# Substitutions in a minibinder against an ATPase N-terminal domain

The target is an ATPase F1/V1/A1 complex alpha/beta subunit N-terminal domain-containing protein from an Armatimonadota bacterium, possibly a single domain of it: MVVGKIWRISGPLVIAENMKGAQVYEVVEVGDEALIGEIIGLEGDRAIIQVYEDTGGLTVGEKVVGTGKPLLPY

The starting design is an 81-residue minibinder: SLREEGEALAREYQVEAFRLIERLRRSGVIDEDLVRKGKLIFSLIFAPPPASPEEARRAMRRWLRVFGRVVARHAALARAQ

A model of the two together, with the target as the first chain:
Amino acid sequence: MVVGKIWRISGPLVIAENMKGAQVYEVVEVGDEALIGEIIGLEGDRAIIQVYEDTGGLTVGEKVVGTGKPLLPY
Amino acid sequence: SLREEGEALAREYQVEAFRLIERLRRSGVIDEDLVRKGKLIFSLIFAPPPASPEEARRAMRRWLRVFGRVVARHAALARAQ
């Protein structure tokens, strides 16, 4: 499970740092409210995230939780 | 109890949501990646299980809004190609 932090907020876009291991198009939970977003780009350890809910309540430093960790065994 | 009612309604919503996803897949509106994302987003929104029918309704409205935006974004990207 990748856990990063919001580094920048620009309207519906969030840039998170510490996102090593995350994948493009991965669904993520953004902020303490766990808003639903999707990674649309990766640059080093940073992810560019499209958030699909209102970002007005987010602040820099809130967590970002990736959902791309391996699925449970079959 | 309200918890039991909320959980029952959530189960009904899962059936409805997955039927919608399948209808969209069969008609060509979404691909298999969006099928997986729609189901994943449902599981994220409905965990933890709603504690009441009112919470279940709020969760379902949230899922419809978010998934609708995901589908719309992917449709716009396809048109730009």
């Amino acid at each position: 499970m990748v856990v990063g932090k919001i580094w920048r907020i620009s309207g519906p876009l969030v840039i998170a740092e510490n996102m090593k291991g995350a994948q493009v198009y991965e669904v993520v939970e953004v902020g303490d409210e766990a808003l639903i977003g999707e990674i649309i780009g990766l640059e080093g350890d940073r992810a560019i995230i499209q958030v699909y809910e209102d970002t007005g309540g987010l602040t820099v430093g809130e967590k970002v939780v990736g959902t791309g960790k391996p699925l449970l065994p079959y | 109890s309200l918890r039991e009612e909320g959980e029952a309604l959530a189960r009904e919503y899962q059936v409805e949501a997955f039927r919608l996803i399948e209808r969209l897949r069969r008609s060509g509106v979404i691909d298999e990646d969006l099928v997986r994302k729609g189901k994943l987003i449902f599981s994220l929104i409905f965990a933890p299980p709603p504690a009441s029918p009112e919470e279940a309704r709020r969760a379902m409205r949230r899922w419809l809004r978010v998934f609708g935006r995901v589908v719309a974004r992917h449709a716009a990207l396809a048109r730009a190609q």

The site combines target strand residues, including Y25, V27, I36, E38 and Q50, with loops carrying Y52, E53 and the stretch from T67 to Y74. The binder faces it with helices 2 and 3. All structures and binding effects here are computed, not measured, and may be mistaken.

## 1. R69→E + R73→F

Per the model, R69→E + R73→F probably impairs recognition of the target. Both helix 3 arginines originally lie against target Y52, with R69 hydrogen-bonding to its backbone and R73 also reaching target Q50. The variant has no reliable placement. Removing positive charge beside an acidic surface is a plausible cause.

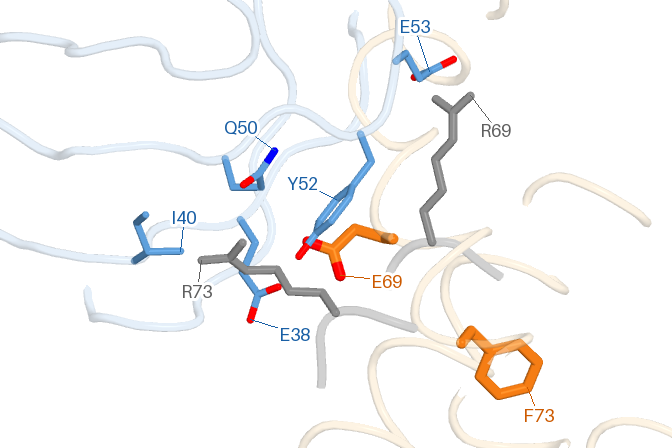
R69→E + R73→F, overlaid on the earlier pose near target E38, Q50, Y52 and E53, with old side chains gray, new ones orange and target residues blue. The close-ups each come from a single predicted structure, whose polar contacts are dashed; the description keeps to bonds found in a majority of the models.

## 2. V70→Y

The V70→Y variant's predicted affinity sinks far below that of the best design so far. Valine on helix 3 packs against target Y52, whereas with tyrosine the model finds no convincing complex. The space may be too tight for a ring.

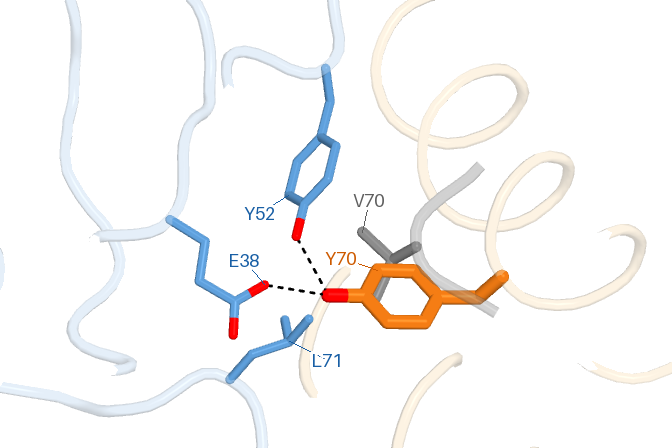
V70→Y beside target E38, Y52 and L71.

## 3. K37→A + H74→Y

K37→A + H74→Y is thought to leave the binder better able to bind, and both substitutions are carried forward. On helix 2, position 37 gives up contact with target Y25 and a salt bridge to E38, and rests on L71. On helix 3, histidine only grazes target E38, while the longer tyrosine hydrogen-bonds to it and packs against it and L72. Binder I41 shifts from target I36 to L71, and binder D33 meets L72 and P73. Closer packing on this loop may explain the gain, though neither substitution is tested alone.

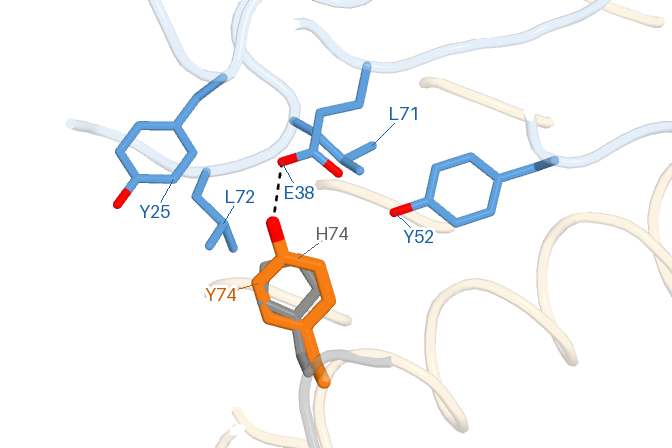
H74→Y among target Y25, E38, L71 and L72.

## 4. D33→T + R62→A

In the model, D33→T + R62→A severely impairs recognition. Binder D33 rests on target L72 and P73, while R62, on helix 3, forms a salt bridge with target E53 and a hydrogen bond to the A34 backbone. Alanine can do neither, which may be why no dependable pose emerges, but threonine could contribute too.

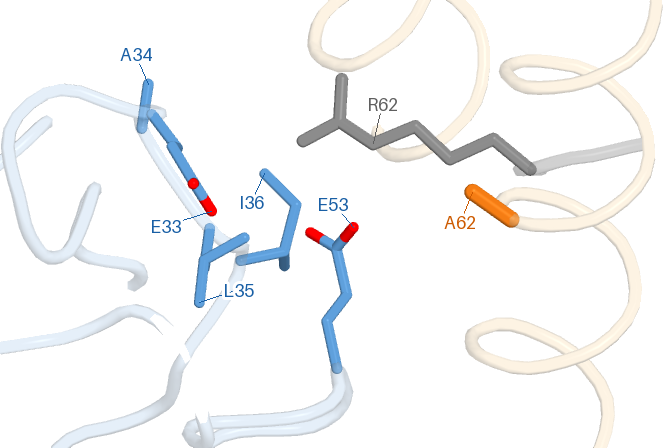
R62→A near target A34, I36 and E53.

## 5. L40→Q + R69→Y

Predicted affinity falls steeply with L40→Q + R69→Y. On helix 2, glutamine trades leucine's packing on target K69 for contact with L71 and a hydrogen bond to the P70 backbone. Tyrosine still touches target Y52 but loses arginine's backbone bond. Binder D33 and Y74 also lose some packing, so the new bond appears to be poor compensation.

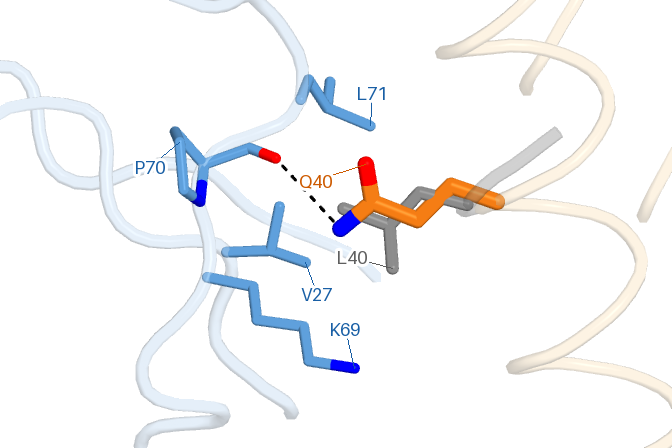
L40→Q beside target V27, K69, P70 and L71.

## 6. R19→E

The R19→E variant is expected to bind about as well as the best design so far, and is not retained. Neither side chain at this helix 1 position makes lasting contact with the target, consistent with the charge reversal mattering little.

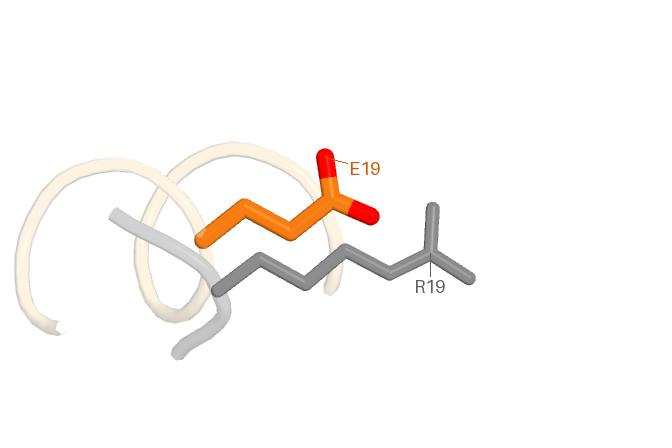
R19→E, with no target residue close enough to draw.

## 7. R23→E + R36→P

According to the model, R23→E + R36→P greatly enhances recognition, and the pair is kept. Position 23, on helix 1, has no steady target contact before or after. Position 36, early in helix 2, only brushes target P73 as either residue, and binder D33 loses its packing on target L72. These contacts do not explain the gain. Proline might stiffen the start of the helix, but that is conjecture.

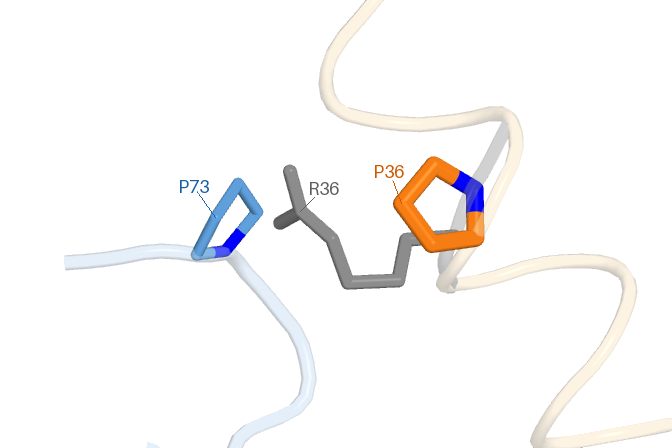
R36→P near target P73.

## 8. D33→I

The computed affinity of D33→I rises above that of the best design so far, which it replaces. Aspartate packs on target P73, whereas isoleucine packs on target L72 and Y74, although binder L34 loosens from L72. A branched hydrocarbon probably suits this nonpolar patch better than a carboxylate, which is costly to strip of water.

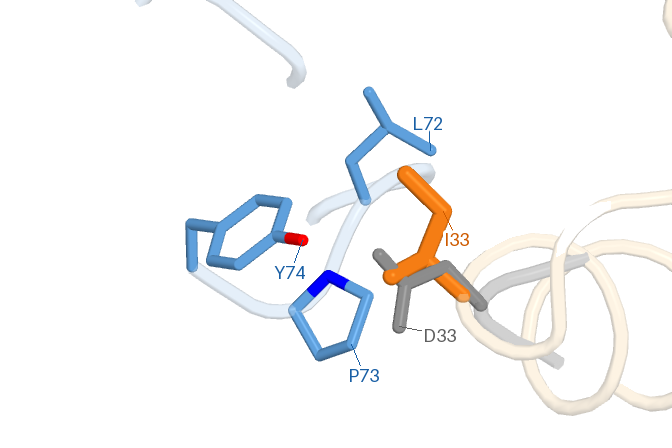
D33→I against target L72, P73 and Y74.

## 9. R69→L + Y74→R

R69→L + Y74→R is thought to leave the binder much less able to bind. Leucine still packs on target Y52 but cannot hydrogen-bond to its backbone. Arginine at 74 loses tyrosine's grip on target E38, despite its complementary charge, and scarcely reaches L72. Extra packing by binder I33, L34 and L44 apparently cannot offset these losses.

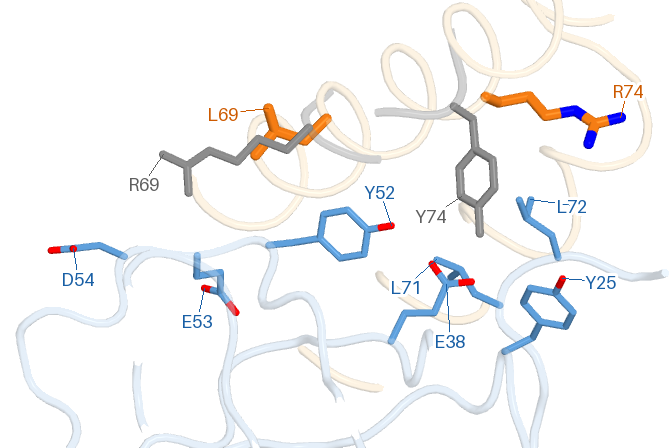
R69→L + Y74→R near target E38, Y52, E53 and L72.

## 10. L44→Y

Per the model, L44→Y probably weakens recognition. Leucine on helix 2 packs on target T67; tyrosine instead lies against target E29 and I36 and hydrogen-bonds to E29. The contacts offer no clear reason for the decline, though partly burying a charged group can cost more than a hydrogen bond returns.

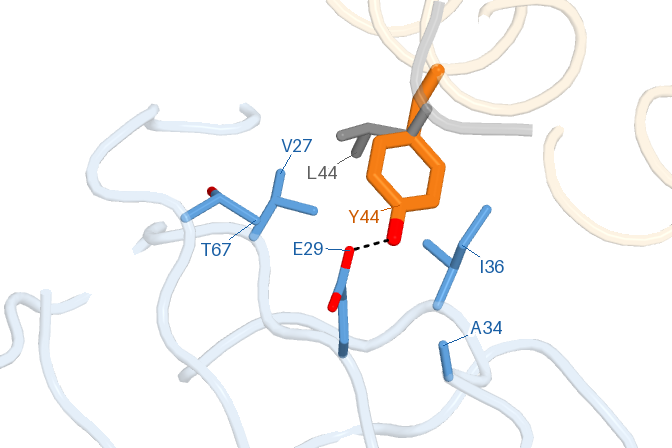
L44→Y among target E29, I36 and T67.

## 11. V66→W + R69→V

Predicted affinity drops sharply with V66→W + R69→V. Binder V66, on helix 3, fits against target I36 and E53, and R69 holds the Y52 backbone. The variant cannot be placed with confidence. Tryptophan may crowd the interface, and valine's side chain cannot donate a hydrogen bond; either could be responsible.

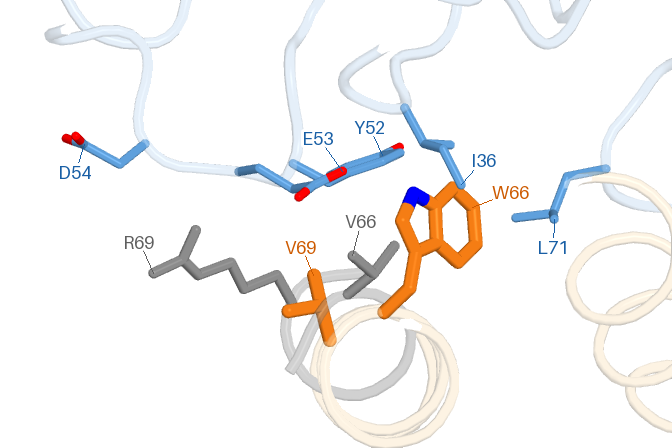
V66→W + R69→V near target I36, Y52 and E53.

## 12. L40→G

L40→G is expected to leave the binder far less able to bind. Leucine spans target V27 and K69, and without it no credible pose is found. Glycine removes that packing and also favors helices poorly, so the fold may suffer along with the interface.

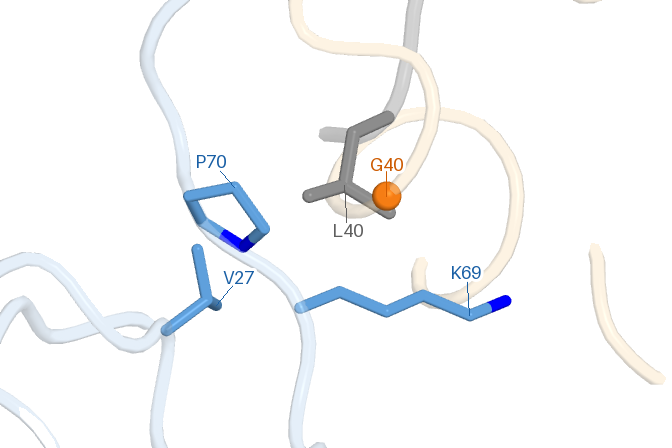
L40→G beside target V27, K69 and P70.

## 13. I33→F

The model suggests that I33→F impairs recognition. Isoleucine sits against target L72 and Y74, but phenylalanine only skims L72 and P73. Since both are hydrophobic, shape seems to matter here as well as nonpolar character.

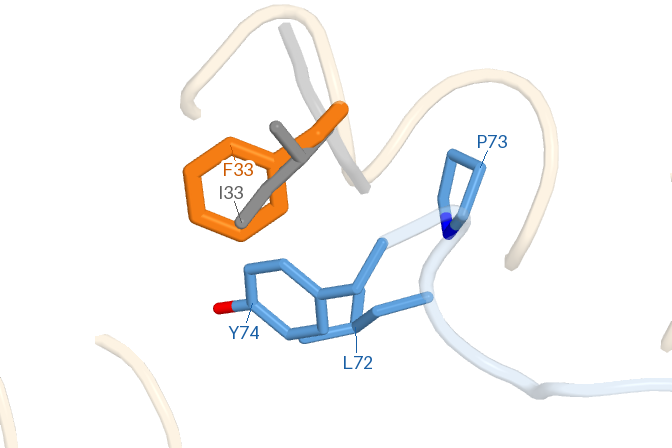
I33→F near target L72, P73 and Y74.

## 14. R73→E

The modelled affinity of R73→E sinks below that of the best design so far. Arginine by now forms a salt bridge with target E38, hydrogen-bonds to Y52 and packs on Q50 and Y52. Glutamate keeps only the Y52 packing and probably repels E38. Binder R69 also loses its backbone bond and binder Y74 its packing on E38, suggesting that R73 helps position its neighbors.

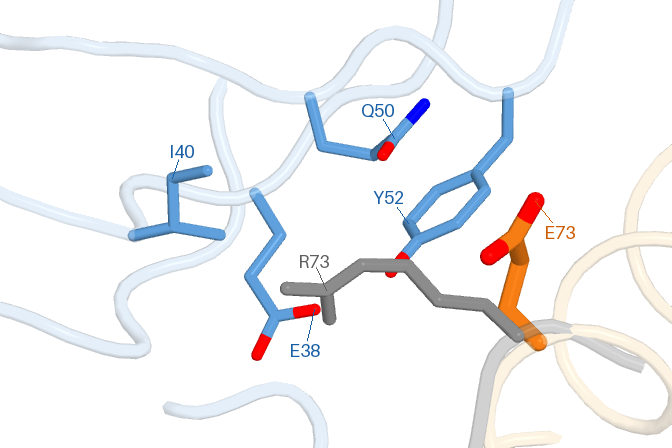
R73→E among target E38, Q50 and Y52.

## 15. P36→R + V66→D

P36→R + V66→D is predicted to leave the binder much less able to bind, with no trustworthy pose. Proline only brushes target P73, whereas valine packs on target I36 and E53. Aspartate would press a charge against a hydrophobic residue and a like charge. Restoring arginine may also undo part of step 7, so the cause remains unresolved.

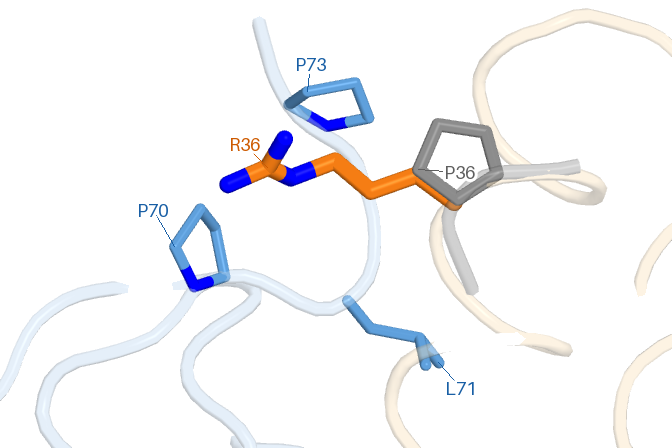
P36→R, overlaid on the earlier pose near target P70, L71 and P73.

## 16. R62→H + R69→K

In the model, R62→H + R69→K strongly impairs recognition. The arginines bond to the target backbone at A34 and Y52, and R62 pairs with target E53; the variant has no settled placement. Histidine is shorter and mostly neutral, while lysine keeps the charge but lacks arginine's flat hydrogen-bonding group. Reach and geometry may therefore both count.

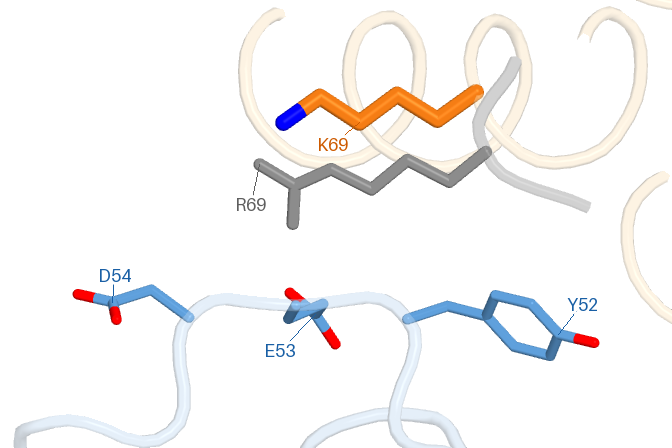
R69→K, overlaid on the earlier pose near target Y52, E53 and D54.

## 17. L34→K + A37→L

Computed affinity falls markedly with L34→K + A37→L. On helix 2, lysine loses leucine's faint contact with target L72, while leucine at 37 adds L72 to alanine's packing on L71. The contacts alone do not account for so large a decline; crowding at 37 or poorer packing within the binder might.

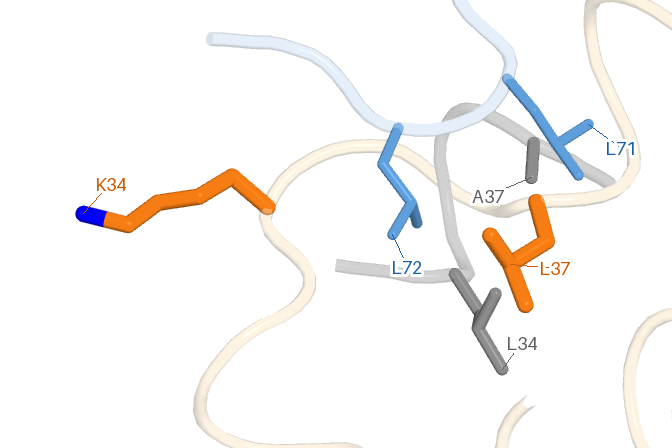
L34→K + A37→L beside target L71 and L72.

## The resulting design and what the target favors

The best design overall comes from step 8 and carries R23→E + D33→I + R36→P + K37→A + H74→Y. It is predicted to bind far better than the start, with a confidently modelled interface.

Its sequence is: SLREEGEALAREYQVEAFRLIEELRRSGVIDEILVPAGKLIFSLIFAPPPASPEEARRAMRRWLRVFGRVVARYAALARAQ

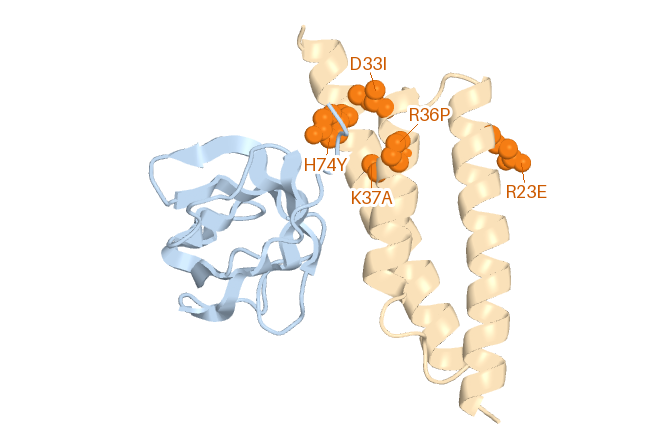
The final complex, with the target pale blue, the binder pale orange and side chains that differ from the start as orange spheres.

On helix 2, the predictions favor nonpolar side chains of modest size: binder I33 against target L72 and Y74, A37 and I41 against L71, L40 across V27 and K69, L44 on T67, and I45 on I36. They also favor binder E23 and P36 as a pair, for unclear reasons.

On helix 3, they favor compact valines at 66 and 70 amid arginines: binder R62 for target E53 and the A34 backbone, R69 for the Y52 backbone, and R73 for E38, Q50 and Y52. Binder Y74 links target E38 and L72. The case for R62, V66, R69 and Y74 rests on paired substitutions.

The predictions argue against larger aromatics at binder positions 33, 44 and 70, glycine at 40 and negative charge at 73. They also caution against giving up a fitted side chain merely to add a hydrogen bond.